Scientist: A tryptophan sits on a strand at this site on ribosomal silencing factor RsfS from Clostridia, with hydrophobic side chains and several arginines nearby. The binder is a nanobody, numbered sequentially rather than by an antibody scheme.

The target sequence is MQEKELALQATQILYDHRAQDILGLRVAHLTVVTDYLVIASGTNALHVRALQEYLEEELEKKGVVRRRVEGEASGRWVVLDYGSVIVHLFHPEERAYYRLERLWDDGQNRLELPFNEDELVRERV

The starting nanobody is QVQLVESGGGLVQPGGSLRLSCVASGFTSGLYLMNWFRQAPGKEREFVAGVLNKIGLTYYADSVKGRFTVSRDDAKNTVYLQMNSLKPEDTGVYYCKREDVSLRLELWGQGTQVTVSS

Colleague: That tryptophan is the target's W77. None of these binders has been made or assayed, so every structure and outcome is computed. Each trial alters the working design, the best so far.

Scientist: The first trial has I to V at position 55 and Y to K at 59 in CDR2, and V to A at 101 in CDR3. The old residues touch target W77 and V79, V33 and I86, and R102 and L103, respectively. Would this variant be preferred?

Colleague: No, the starting design is predicted to bind better. The variant has no reliable placement. Two side chains shrink and a charge replaces a ring, which probably weakens hydrophobic packing.

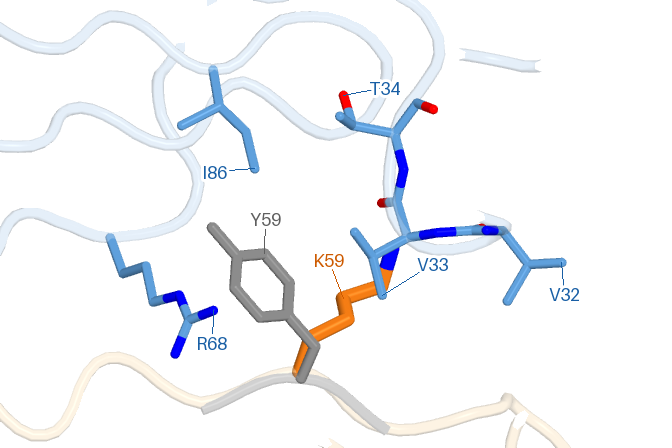
Y to K at 59, overlaid on the earlier pose near target V33 and I86, with the old side chain gray, the new orange and the target blue. These views use one predicted model apiece and draw its polar contacts as dashes; a bond that most other predictions lack is treated as absent in the text.

Scientist: Take L to I at position 33 in CDR1, I to F at 55 and T to A at 58. L33 grazes target L103 and W104, I55 meets W77 and V79, and T58's backbone hydrogen-bonds to R68. Is the effect positive, negative or null?

Colleague: Strongly negative, as predicted, with no dependable pose. Alanine can keep a backbone bond, so altered shape at 33 or 55 may matter more.

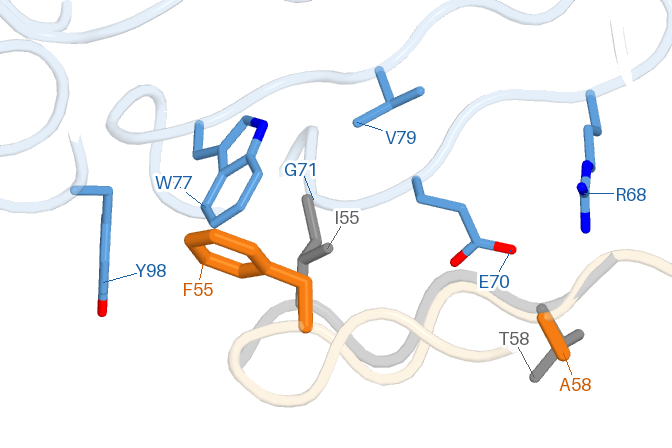
I to F at 55 and T to A at 58, overlaid near target R68, W77 and V79.

Scientist: What is the impact of L to F at position 33, beside target L103 and W104, with E to D at 106, which has no lasting contact?

Colleague: Predicted binding strength falls sharply, and the pose is uncertain. Perhaps the ring lacks room, but such sparse contacts don't explain the loss.

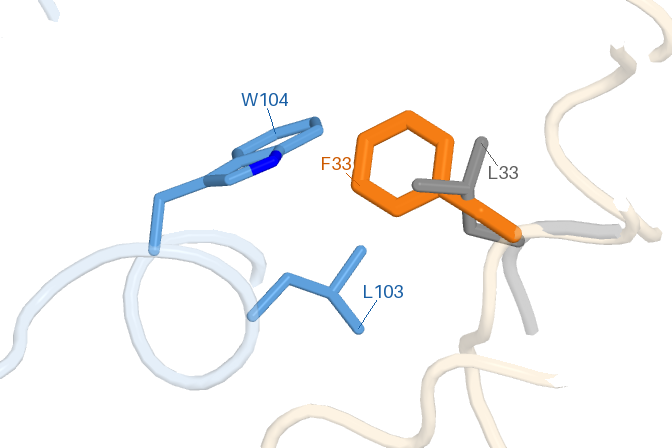
L to F at 33, overlaid near target L103 and W104.

Scientist: Consider L to P at position 31, I to L at 55 and T to I at 58. L31 in CDR1 lies against target W77, Y98 and L100, I55 against W77 and V79, and T58 bonds to R68. Is this preferred?

Colleague: No, the working design is expected to bind far better. No clear pose emerges. Proline restricts the backbone and may distort CDR1, though the other substitutions could contribute.

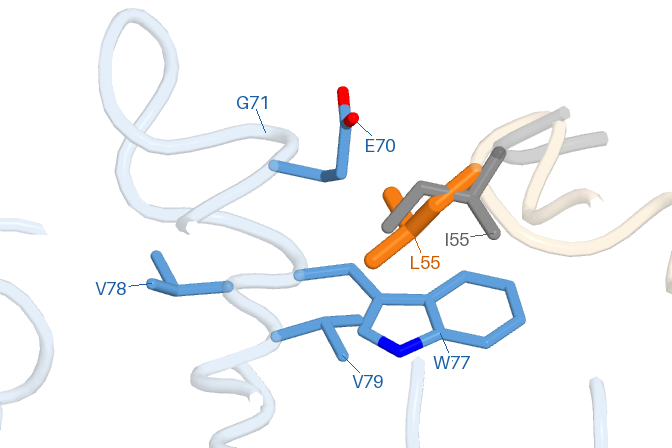
I to L at 55, overlaid near target W77 and V79.

Scientist: How about L to V at position 31, L to Q at 52 in CDR2 and I to Y at 55? All three old residues touch target W77. Which way does affinity move?

Colleague: Steeply down in the prediction, with no trustworthy placement. Reshaping three neighbors of that tryptophan, and making two more polar, plausibly disrupts the packing around it.

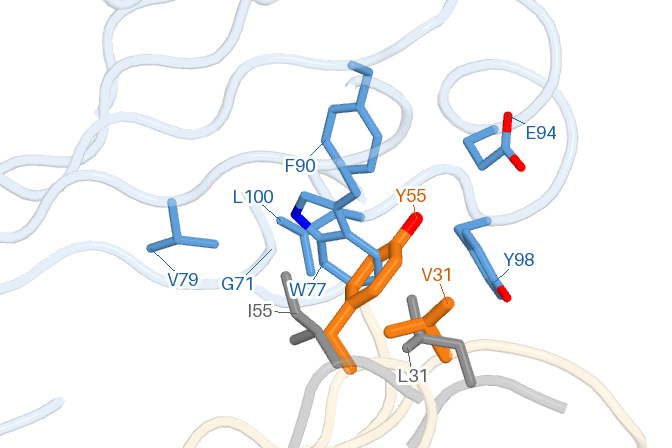
L to V at 31 and I to Y at 55, overlaid near target W77, Y98 and L100.

Scientist: Next is L to F at position 57 in CDR2 and R to D at 104 in CDR3. L57 touches target V79, while R104 lies against the similarly charged target R102. What happens to binding strength?

Colleague: It is predicted to increase, and both substitutions enter the working design. F57 reaches target R68, E70, V79, D81 and I86, while the binder's Y59 loses I86. D104 only brushes R102. Wider coverage of the strands and relief of charge repulsion are both plausible, and this trial can't separate them.

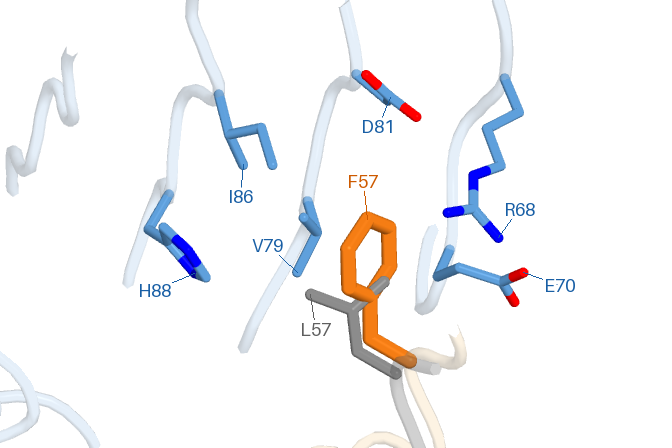
L to F at 57, with target R68, E70, V79, D81 and I86.

Scientist: Now L to F at position 33, I to T at 55 and Y to Q at 59. Here L33 touches target W104, I55 meets E70, W77 and V79, and Y59 meets V33. Would that be favored?

Colleague: No, its predicted binding is far weaker and its pose unresolved. Threonine and glutamine offer less nonpolar surface, and F33 recurs from an earlier losing variant, so there are several suspects.

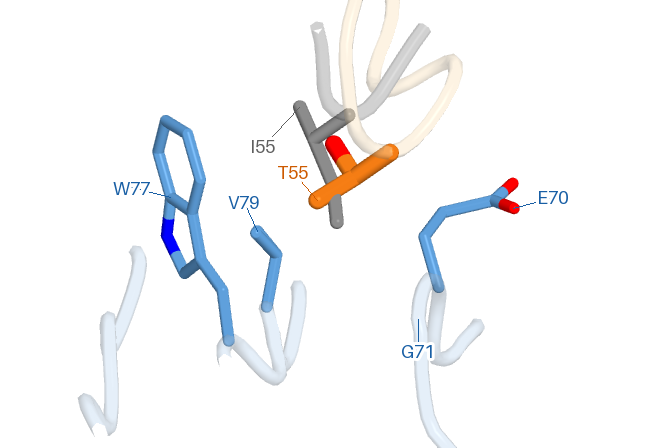
I to T at 55, with target E70, W77 and V79.

Scientist: Suppose F to L at position 57, E to L at 99 in CDR3 and V to I at 101. F57 spans the target's strands, E99 skims its L103, and V101 touches its R102 and L103. Positive, negative or null?

Colleague: The computed effect is heavily negative, with no convincing pose. Leucine probably gives up the ring's reach, although the CDR3 substitutions may also hurt.

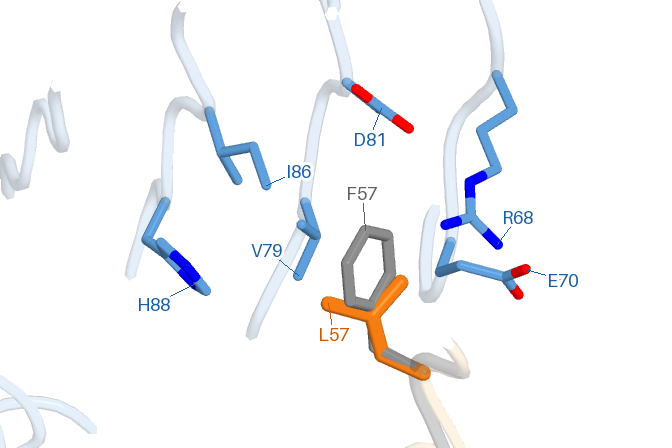
F to L at 57, overlaid near target R68, V79 and I86.

Scientist: What does Y to L at position 32 in CDR1 do alongside Y to F at 59? Y32 has no persistent contact, and Y59 rests on target V33.

Colleague: Modelled binding strength decreases. L32 still finds no steady partner, F59 keeps V33, and the binder's L33 gains target L103. These contacts don't account for the decline.

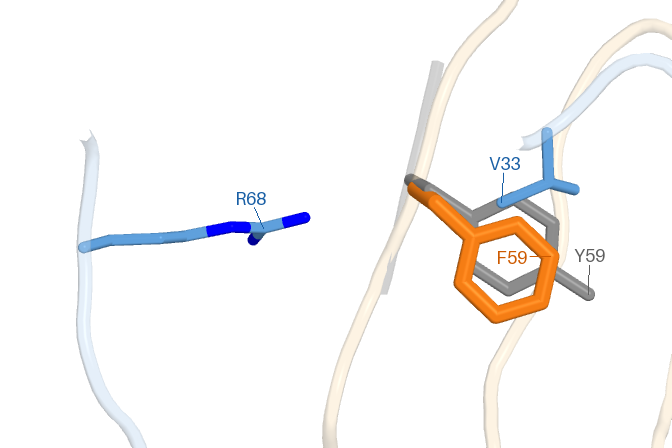
Y to F at 59, with target V33 and R68.

Scientist: Take L to I at position 31, I to L at 55 and F to L at 57. L31 and I55 both contact target W77, and F57 covers V79 and its neighbors. Does this beat the working design?

Colleague: No, it is predicted to bind much less well and can't be placed reliably. Everything stays hydrophobic, which suggests that branching and size matter too.

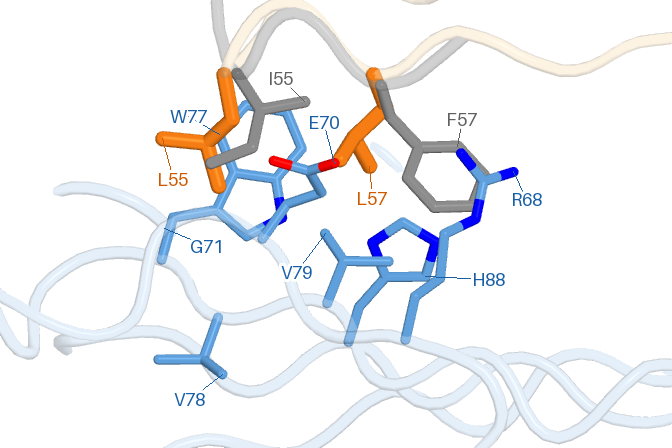
F to L at 57 and I to L at 55, overlaid near target W77 and V79.

Scientist: And L to G at position 52, I to G at 55 and F to L at 57? L52 touches target W77 and L100, and the other two share V79. What is the effect on affinity?

Colleague: Very negative in the prediction, with no settled pose. Glycines remove the side chains and add flexibility, probably leaving W77 poorly covered.

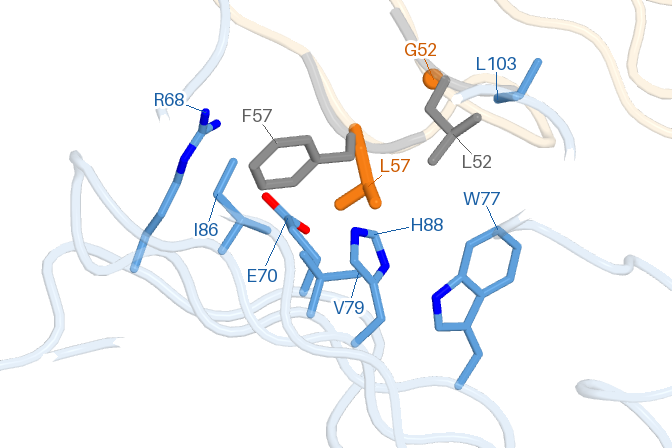
F to L at 57 and L to G at 52, overlaid near target W77, V79 and I86.

Scientist: What is the impact of L to I at position 52 with D to Y at 104? L52 contacts target W77 and L100, while D104 hardly reaches R102.

Colleague: Binding is expected to weaken. I52 keeps W77 but loses L100. Y104 rests against R102, which the binder's V101 no longer touches, and its L33 gains target L103. Shorter reach at 52 or the lost negative charge could be responsible.

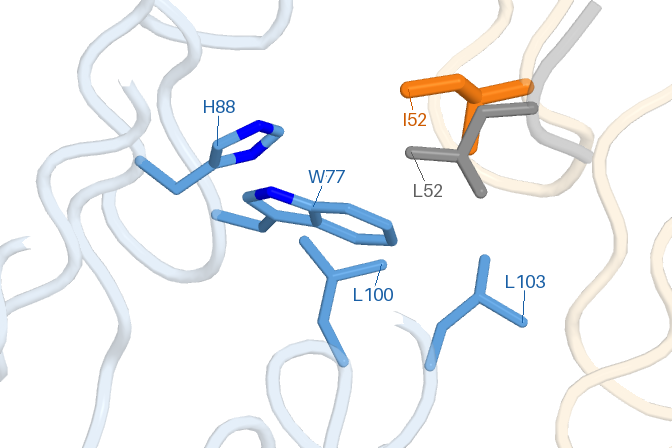
L to I at 52, with target W77 and L100.

Scientist: Consider L to I at position 52, F to W at 57 and Y to K at 59. The old residues sit on target W77 and L100, the strands around V79, and V33, respectively. Is this variant preferred?

Colleague: No, the working design is predicted to be far stronger. The pose is uncertain. Tryptophan may be too bulky, and lysine seems a poor partner for a valine.

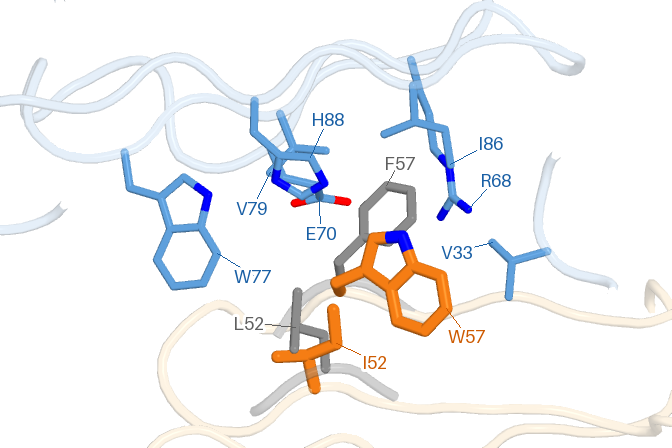
F to W at 57 and L to I at 52, overlaid near target W77, V79 and I86.

Scientist: Then E to P at position 99 and D to R at 104, which lightly touch target L103 and R102, respectively. Positive, negative or null?

Colleague: Markedly negative, by prediction, without a credible pose. Arginine restores a positive charge near R102, and proline may bend CDR3. Either could be costly.

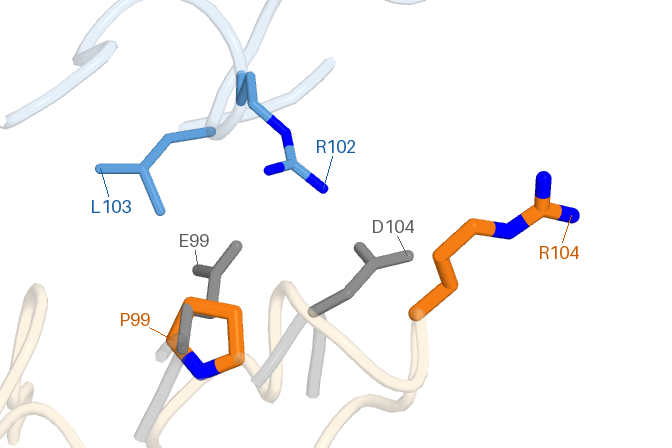
E to P at 99 and D to R at 104, overlaid near target R102 and L103.

Scientist: How does binding respond to L to F at position 52 and T to I at 58? L52 meets target W77 and L100, and T58's backbone bonds to R68.

Colleague: Its predicted strength drops. Yet F52 adds target L103 and W104, and I58 keeps the backbone bond. The binder's K54 gains W77, but its V101 loses R102 and its K65 approaches the target's positive R67. Those shifts may outweigh the extra packing.

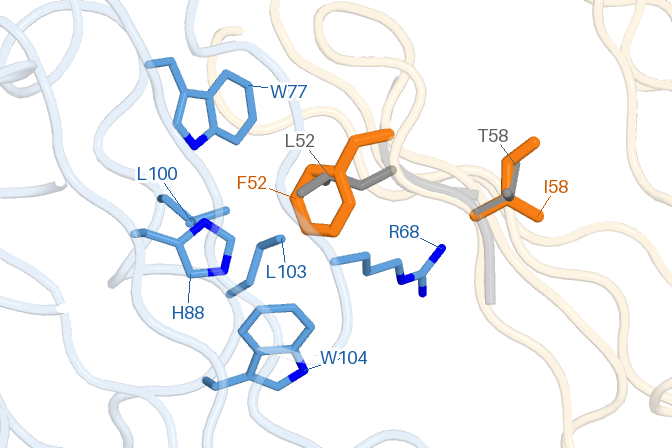
L to F at 52 and T to I at 58, with target R68, W77, L100 and W104.

Scientist: Take N to A at position 53 in CDR2, F to W at 57 and V to F at 101. N53 grazes target W77, F57 spans the strands, and V101 touches R102 and L103. Would that be favored?

Colleague: No, computed binding is much poorer and the placement doubtful. Two larger rings might crowd the interface, though neither is examined alone.

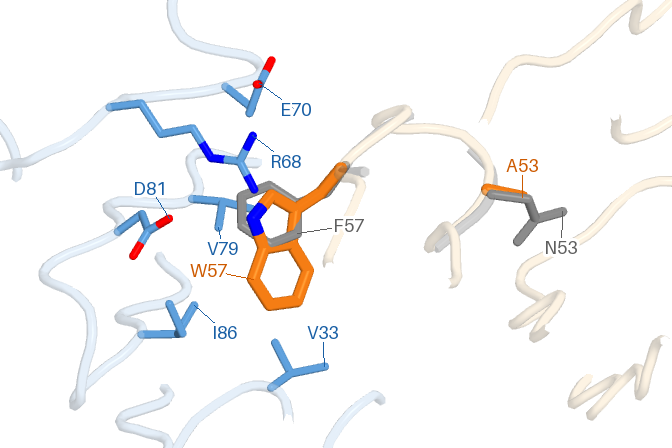
F to W at 57 and N to A at 53, with target R68, V79 and I86.

Scientist: Now Y to L at position 32, L to Y at 52 and Y to F at 59. Y32 has no stable contact, L52 touches target W77 and L100, and Y59 touches V33. Which way does affinity go?

Colleague: The predicted effect is strongly positive, and all three join the working design. Y52 contacts target W77, H88 and L100 and hydrogen-bonds to W104. L32 settles against W77, Y98, L100 and L103, taking over from the binder's L31, and F59 keeps V33. The binder's K54 also gains W77, I55 gains G71, and V101 gains Y97.

L32 and F59 lost without Y52, so the tyrosine makes the difference in this combination. Its ring and hydroxyl may anchor a fit that brings L32 into play, though Y52 alone is unexamined.

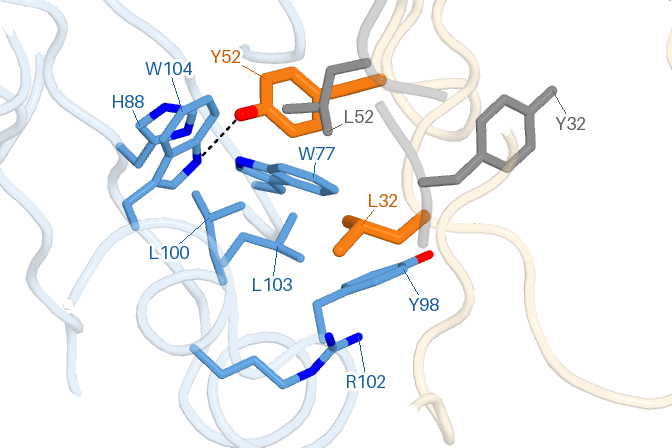
L to Y at 52 and Y to L at 32, with target W77, H88, Y98, L100 and W104.

Scientist: What is the impact of K to Y at position 54, I to Q at 55 and D to N at 100? K54 touches target W77 and Y98, I55 meets G71, W77 and V79, and D100 has a backbone hydrogen bond to R102.

Colleague: Predicted binding strength decreases greatly, and no firm pose remains. Glutamine puts a polar group on a hydrophobic patch and asparagine removes a charge near arginine, but individual blame is unclear.

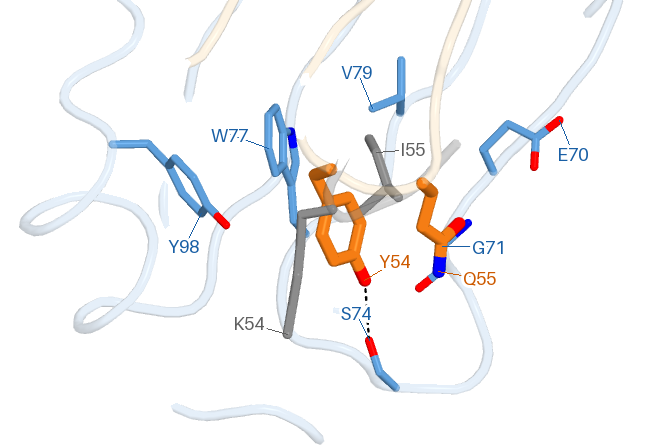
I to Q at 55 and K to Y at 54, overlaid near target W77, V79 and Y98.

Scientist: Which design comes out best overall?

Colleague: The one carrying L32, Y52, F57, F59 and D104. It is predicted to bind far better than the start, with moderate confidence in its interface.

Its sequence is QVQLVESGGGLVQPGGSLRLSCVASGFTSGLLLMNWFRQAPGKEREFVAGVYNKIGFTFYADSVKGRFTVSRDDAKNTVYLQMNSLKPEDTGVYYCKREDVSLDLELWGQGTQVTVSS

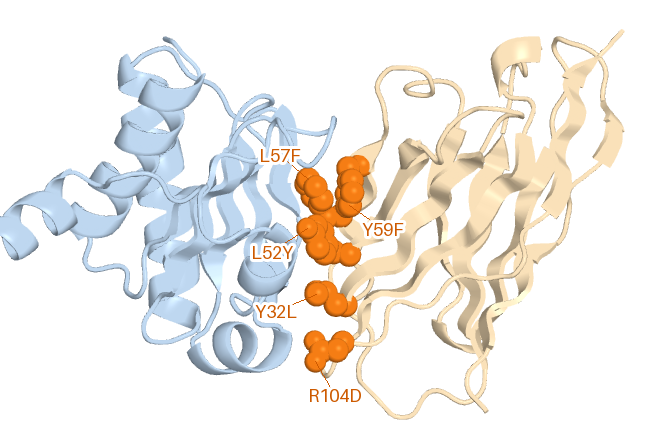
The final complex, with the target pale blue, the binder pale orange and side chains that differ from the start as orange spheres.

Scientist: So what does this target want from a binder?

Colleague: The predictions favor close hydrophobic packing around target W77, using leucine at binder position 32, isoleucine at 55, and tyrosine at 52, which also hydrogen-bonds to target W104. They favor phenylalanine at 57 across the strands and a ring at 59 against target V33. The binder's T58, D100 and V101 supply backbone hydrogen bonds to target arginines, and aspartate at 104 avoids a like charge beside target R102.

They disfavor variants with glycine or proline in the contacting loops, polar replacements at 55 or 59, or a smaller or larger side chain at 57. Those substitutions all came with others, so each warning is tentative, and a residue that loses in one combination may belong in a better one.